# Shaping a minibinder against ClpS

The target is the bacterial ATP-dependent Clp protease adapter protein ClpS.

Target sequence: MSTEQPAVTVRPAVSFAVASDEELERPYRVIVQNDDVTPMDFVVIVLRVFFGLDLARAEQVMLTAHYEGRALVTVLPLQEAQERVYQAHHAAREAGYPLTFYLEPDEQ

Starting binder sequence: MSEEVKKAVEKIKKALEKVKKELEKSDEEQGTLVVEKSSDELLRNMPEVAREFGKEFNVILFRTKSGKIIFNLIKRSFQ

Every structure and binding effect described here is predicted by computer, not measured.

## The binder's strands and end loop

What happens on changing Arg76 to Trp, in the binder's end loop, where arginine only grazes the target's Arg93 and Glu94?

Result: Predicted affinity is much higher, and this becomes the working design. Trp76 rests against the target's His89, His90 and Arg93, although binder Gly54 loses its backbone hydrogen bond to Arg93. A broad aromatic ring probably suits these flat side chains better than another positive charge.

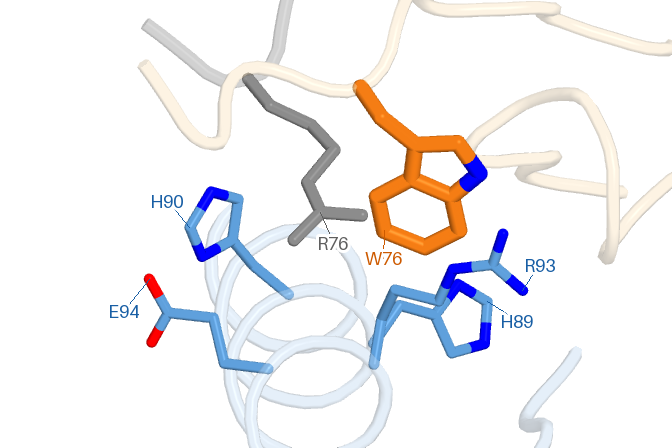
Arg76 to Trp, with the old side chain gray, the new one orange, and target His89, His90, Arg93 and Glu94 blue. These views use one predicted model apiece and draw its polar contacts as dashes; the text counts only contacts that most of the models share.

In the binder's first strand, Val34 pairs its backbone with target Ala7 and touches target Val18. How does Val34 to Trp fare?

Result: It ranks worse, so valine stays. Tryptophan still reaches Val18, but the binder shifts and loses its backbone pairing with target Ala7 and Thr9. The extra bulk may push the strands out of alignment.

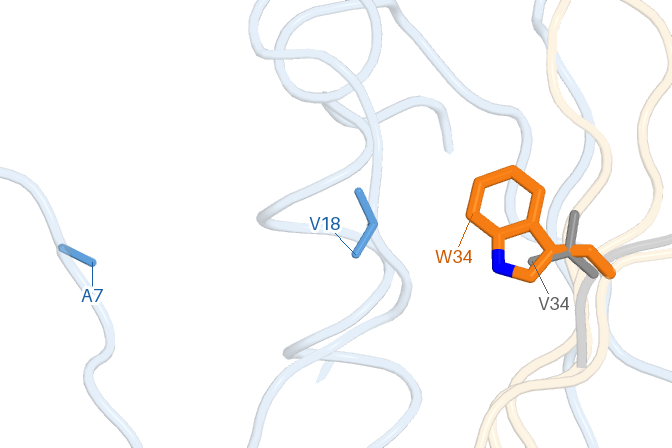
Val34 to Trp, with target Ala7 and Val18.

Asn58, in the binder's second strand, lies against target Tyr86 and His89, hydrogen bonding to His89 and to Tyr86's backbone. What does Asn58 to Thr do?

Result: The replacement is computed to be strongly unfavorable and is dropped. Threonine touches Tyr86 but makes neither hydrogen bond, suggesting that its short hydroxyl cannot bridge the two partners as the amide does.

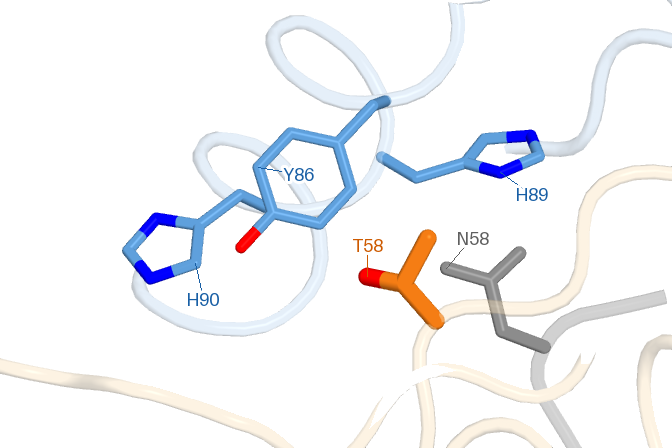
Asn58 to Thr, with target Tyr86, His89 and His90.

Further along, binder Arg63 touches target Pro105, forms a salt bridge with Glu107 and bonds through its backbone to Tyr28. What follows from Arg63 to Phe?

Result: It scores above the working design and is kept. Phe63 retains the Tyr28 bond, contacts target Tyr102 and Glu104, and pairs its backbone with Leu103. These gains apparently outweigh the lost salt bridge.

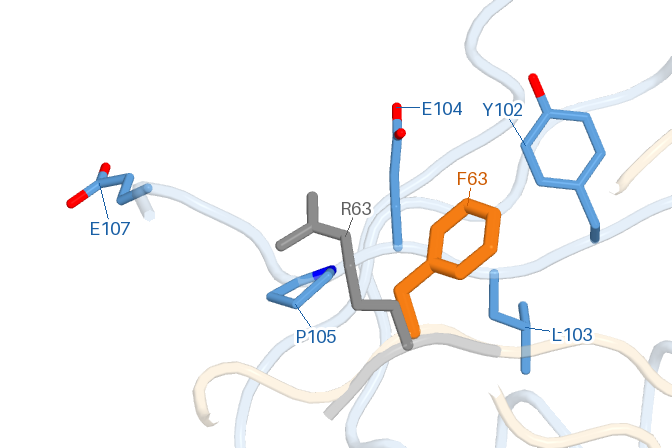
Arg63 to Phe, with target Tyr102, Leu103, Glu104, Pro105 and Glu107.

## The binder's two helices

What about Glu22 to Asp, in the binder's first helix, where glutamate just brushes target Val8?

Result: Predicted affinity is essentially unchanged, and glutamate stays. The shorter aspartate has no lasting target contact, but there seems to be little to lose.

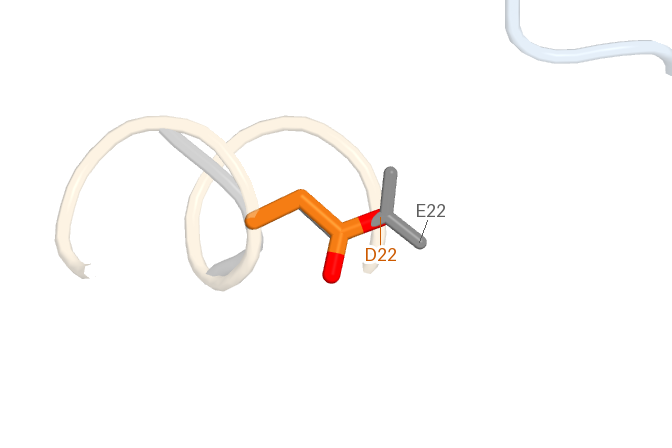
Glu22 to Asp, with the old binder overlaid on the new pose and no target residue near enough to draw.

Leu43, in the binder's second helix, has no consistent contact with the target. How does Leu43 to Trp compare?

Result: It is superior by the score and joins the working design. Trp43 lies against target Tyr102 and Glu104 and hydrogen bonds to the latter, so its reach and ring NH probably both help. Nearby, binder Phe63 trades its Tyr102 contact and Leu103 pairing for contact with target Pro105, while binder Thr64 and Lys65 meet target Glu23.

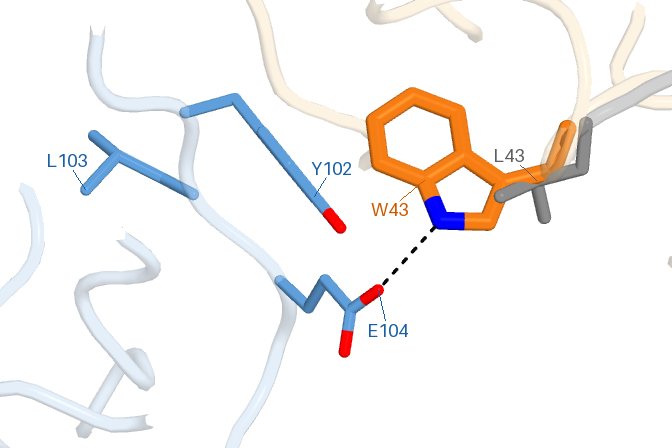
Leu43 to Trp, with target Tyr102, Leu103 and Glu104.

Binder Glu22 now rests on target Val10. What is the effect of Glu22 to Leu?

Result: The two designs rank about level, and the replacement is not adopted. Leucine only skims target Val8 and Val10, perhaps too lightly for its hydrophobic surface to matter.

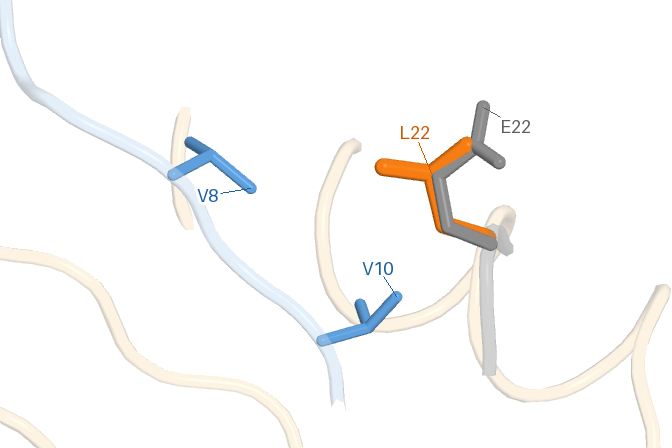
Glu22 to Leu, with target Val8 and Val10.

In the binder's second helix, Pro47 sits against target Tyr102. Where does Pro47 to Asp lead?

Result: Predicted affinity is much lower, so proline remains. Aspartate keeps the Tyr102 contact and adds a hydrogen bond to target Gln33 and a salt bridge with Arg70, yet contacts with target Val8, Val14 and Glu23 disappear elsewhere. Stripping water from a polar group here may cost more than the new bonds repay.

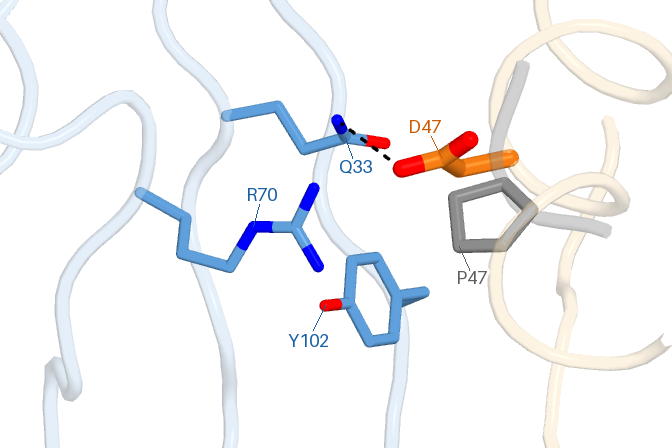
Pro47 to Asp, with target Gln33, Arg70 and Tyr102.

## Strand pairing and the end loop

Leu61, in the binder's second strand, touches target Tyr102 and pairs its backbone with Leu103. What comes of Leu61 to His?

Result: It scores far below the working design and is discarded. The prediction gives no reliable placement for the binder, so new contacts cannot be described. A polar ring may be poorly tolerated where leucine supplies hydrophobic packing.

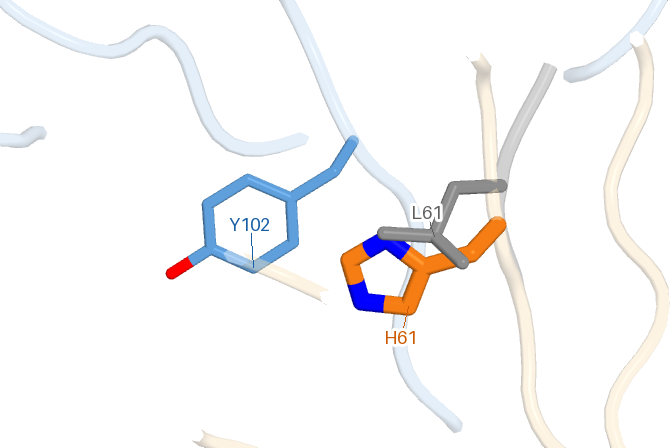
Leu61 to His, with target Tyr102.

Binder Trp76 covers the target's His89, His90 and Arg93. How does Trp76 to Tyr rank?

Result: The step is computed to be roughly neutral, and tryptophan is retained. Tyrosine gives up His89 but still contacts His90 and Arg93, adding a hydrogen bond to Arg93. Binder Phe78 also settles against these two residues. Either aromatic side chain seems to serve.

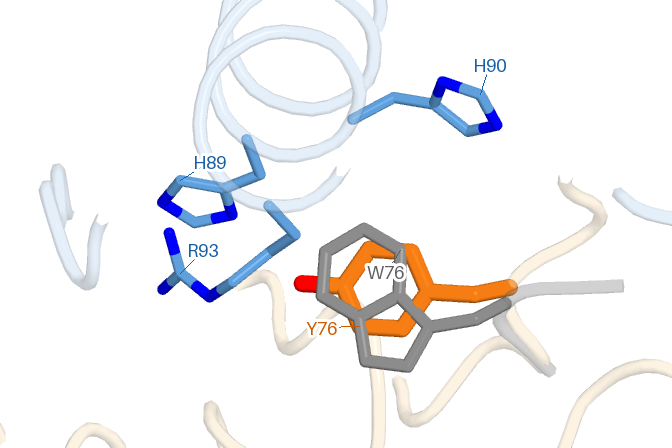
Trp76 to Tyr, with target His89, His90 and Arg93.

In the binder's first strand, Thr32 pairs with the backbone of target Thr9 and touches Val18. What does Thr32 to Tyr bring?

Result: It is markedly inferior by the score, and threonine stays. Tyr32 pairs with target Ala13 instead and lies against Ser15, Phe16 and Val18. The binder moves, losing contacts with target Val8 and Val10. As at position 34, a large ring appears to upset the strand alignment.

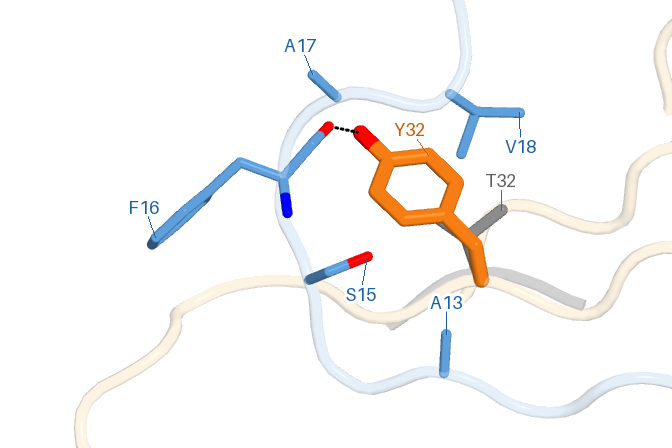
Thr32 to Tyr, with the old binder overlaid on the new pose, beside target Ala13, Ser15, Phe16 and Val18.

## Along the helices

What happens with Leu42 to Tyr, in the binder's second helix, where leucine makes no sustained target contact?

Result: Predicted affinity is lower, and leucine is kept. Tyrosine finds no steady partner either, while neighboring Trp43 loses its contact with target Tyr102 and its hydrogen bond to Glu104. The effect is probably indirect, through the seating of the helix.

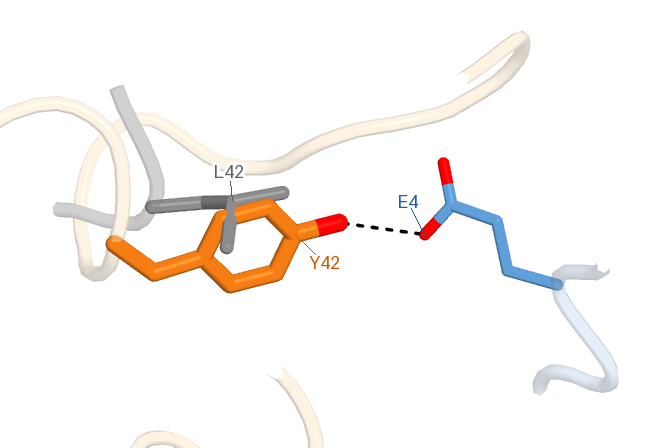
Leu42 to Tyr, with target Glu4.

Ala8, in the binder's first helix, scarcely reaches target Glu4. How does Ala8 to Asn turn out?

Result: It scores about even with the working design, which stays as it is. Asparagine makes no persistent target contact, suggesting that this position contributes little to the interface.

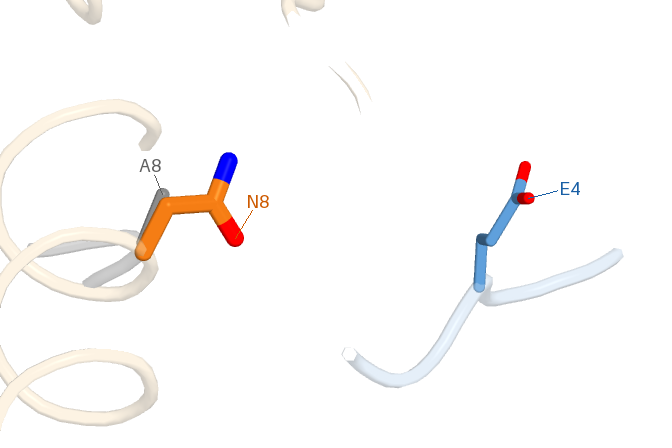
Ala8 to Asn, with target Glu4.

In the same helix, Val19 nestles against target Val8. What is the outcome of Val19 to Ser?

Result: This step ranks far worse and is set aside. Serine loses the contact, the binder shifts, and its Glu28 and Trp43 lose interactions too. The small hydrophobic contact likely helps hold the target's N-terminal stretch in place.

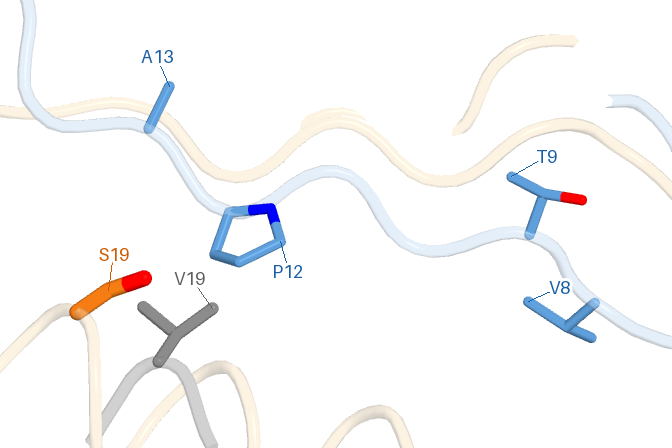
Val19 to Ser, with target Val8, Thr9, Pro12 and Ala13.

Binder Trp43 contacts target Tyr102 and Glu104 and hydrogen bonds to Glu104. What does Trp43 to Phe do?

Result: The replacement is computed to be unfavorable, so tryptophan remains. Like the original leucine, phenylalanine holds no steady target contact, and the pose changes. Being aromatic seems insufficient without tryptophan's length or hydrogen bond donor.

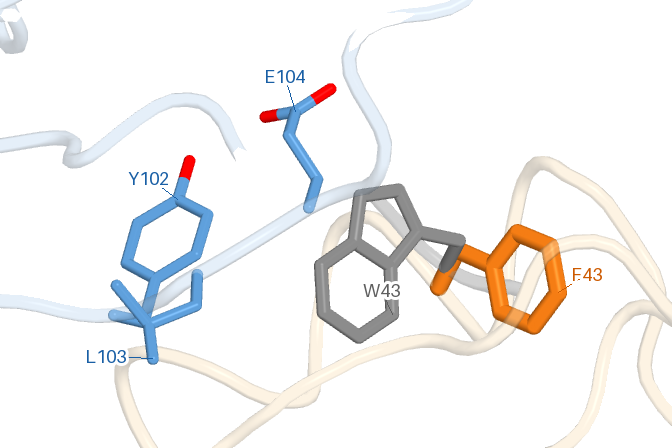
Trp43 to Phe, with target Tyr102, Leu103 and Glu104.

With the binder's proline still against target Tyr102, how does Pro47 to Asn fare?

Result: It scores far below the working design and is dropped. Asparagine touches target Tyr102 and Gln33 and hydrogen bonds to Gln33, but the binder moves and Trp43 loses its bond to target Glu104. Since aspartate also fares badly, charge alone is an unlikely cause. Proline's compact nonpolar ring or its backbone constraint may be what matters.

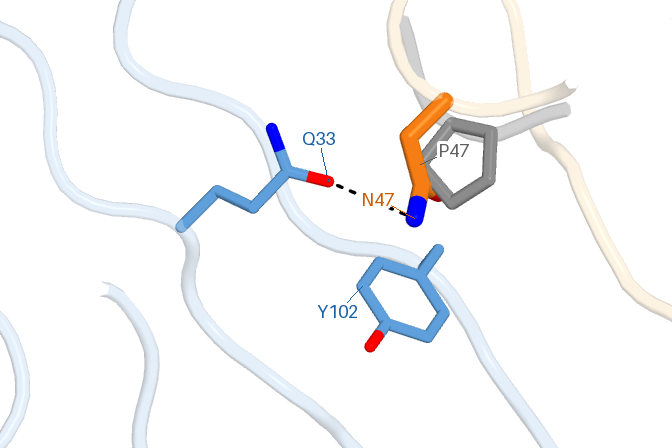
Pro47 to Asn, with target Gln33 and Tyr102.

Next door, binder Glu48 makes only glancing contact with target Gln33. What follows from Glu48 to Ala?

Result: Alanine is inferior by the score, and glutamate stays. The faint Gln33 contact persists, but the binder shifts, losing contacts with target Val8 and Val10 and the bond from Trp43 to target Glu104. The contacts at position 48 do not explain this.

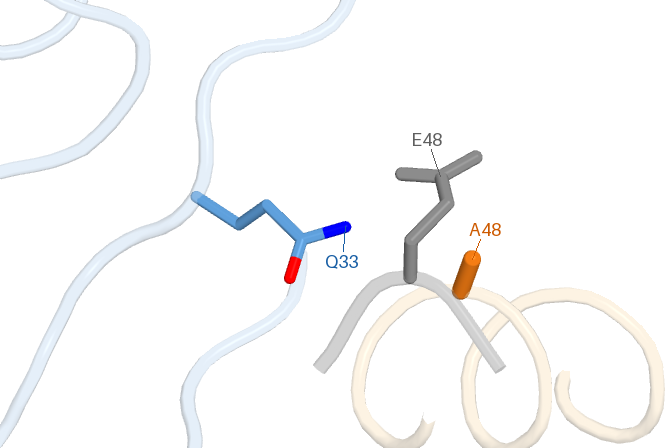
Glu48 to Ala, with target Gln33.

## The second strand and second helix

What about Leu61 to Val, where the binder's leucine lies against target Tyr102 and pairs with the Leu103 backbone?

Result: Predicted affinity is far lower, so leucine remains. Valine preserves the backbone pairing but loses Tyr102, and the pose changes. Together with the histidine step, this suggests a need for both nonpolar character and leucine's reach.

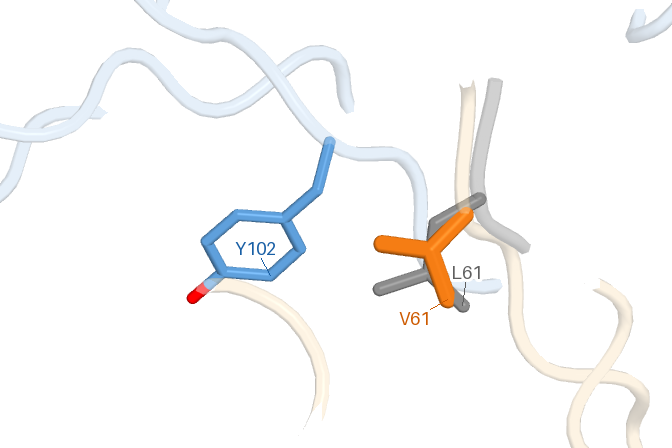
Leu61 to Val, with target Tyr102.

Binder Leu42 still has no regular partner on the target. How does Leu42 to Thr compare?

Result: It ranks worse and is not carried forward. Threonine also lacks a lasting contact, and the binder shifts, losing interactions with target Val8, Val10 and Ser15. With both a larger and a smaller replacement computed to be unfavorable, leucine may support the binder's own fold, though the target contacts cannot establish that.

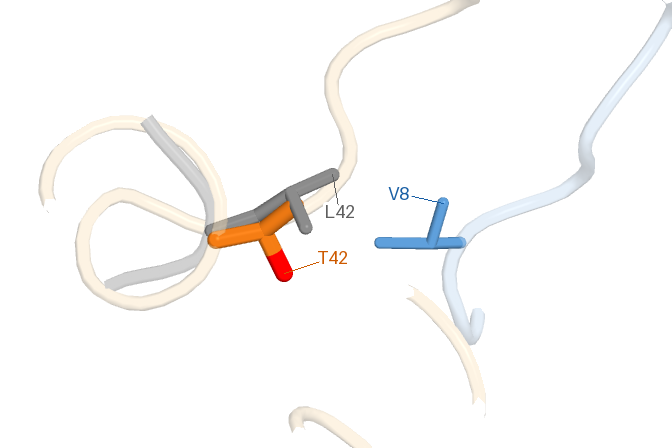
Leu42 to Thr, with the old binder overlaid on the new pose, beside target Val8.

## The whole interface

The best design carries Arg76 to Trp, Arg63 to Phe and Leu43 to Trp. Its predicted affinity is much higher than that of the starting binder, and its interface is modelled with confidence.

Final binder sequence: MSEEVKKAVEKIKKALEKVKKELEKSDEEQGTLVVEKSSDELWRNMPEVAREFGKEFNVILFFTKSGKIIFNLIKWSFQ

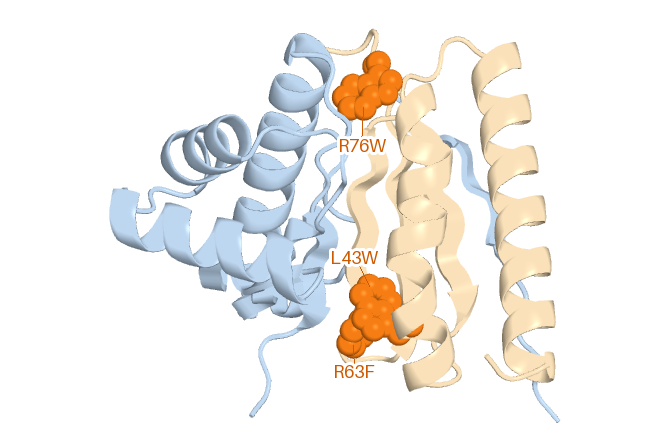
The final complex, with the target pale blue, the binder pale orange, and side chains that differ from the start as orange spheres.

What does ClpS want from a binder? The predictions favor aromatic side chains on two patches. Tryptophan or tyrosine at binder position 76 suits the target's helix around His90 and Arg93. Binder Trp43 and Phe63 suit the target's strand from Tyr102 to Pro105, with binder Pro47 and Leu61 providing nonpolar contact to Tyr102.

They also favor keeping the binder's Asn58 amide for hydrogen bonds to target Tyr86 and His89, its hydrophobic Val19 against target Val8, and its small, branched Thr32 and Val34 where the backbones pair.

The predictions argue against bulky rings at binder positions 32 and 34, polar replacements at 19, 47 and 61, and shorter side chains at 58 and 61. Positions 8 and 22 tolerate the replacements tried, but Leu42 and Glu48 are best retained despite having little contact with the target.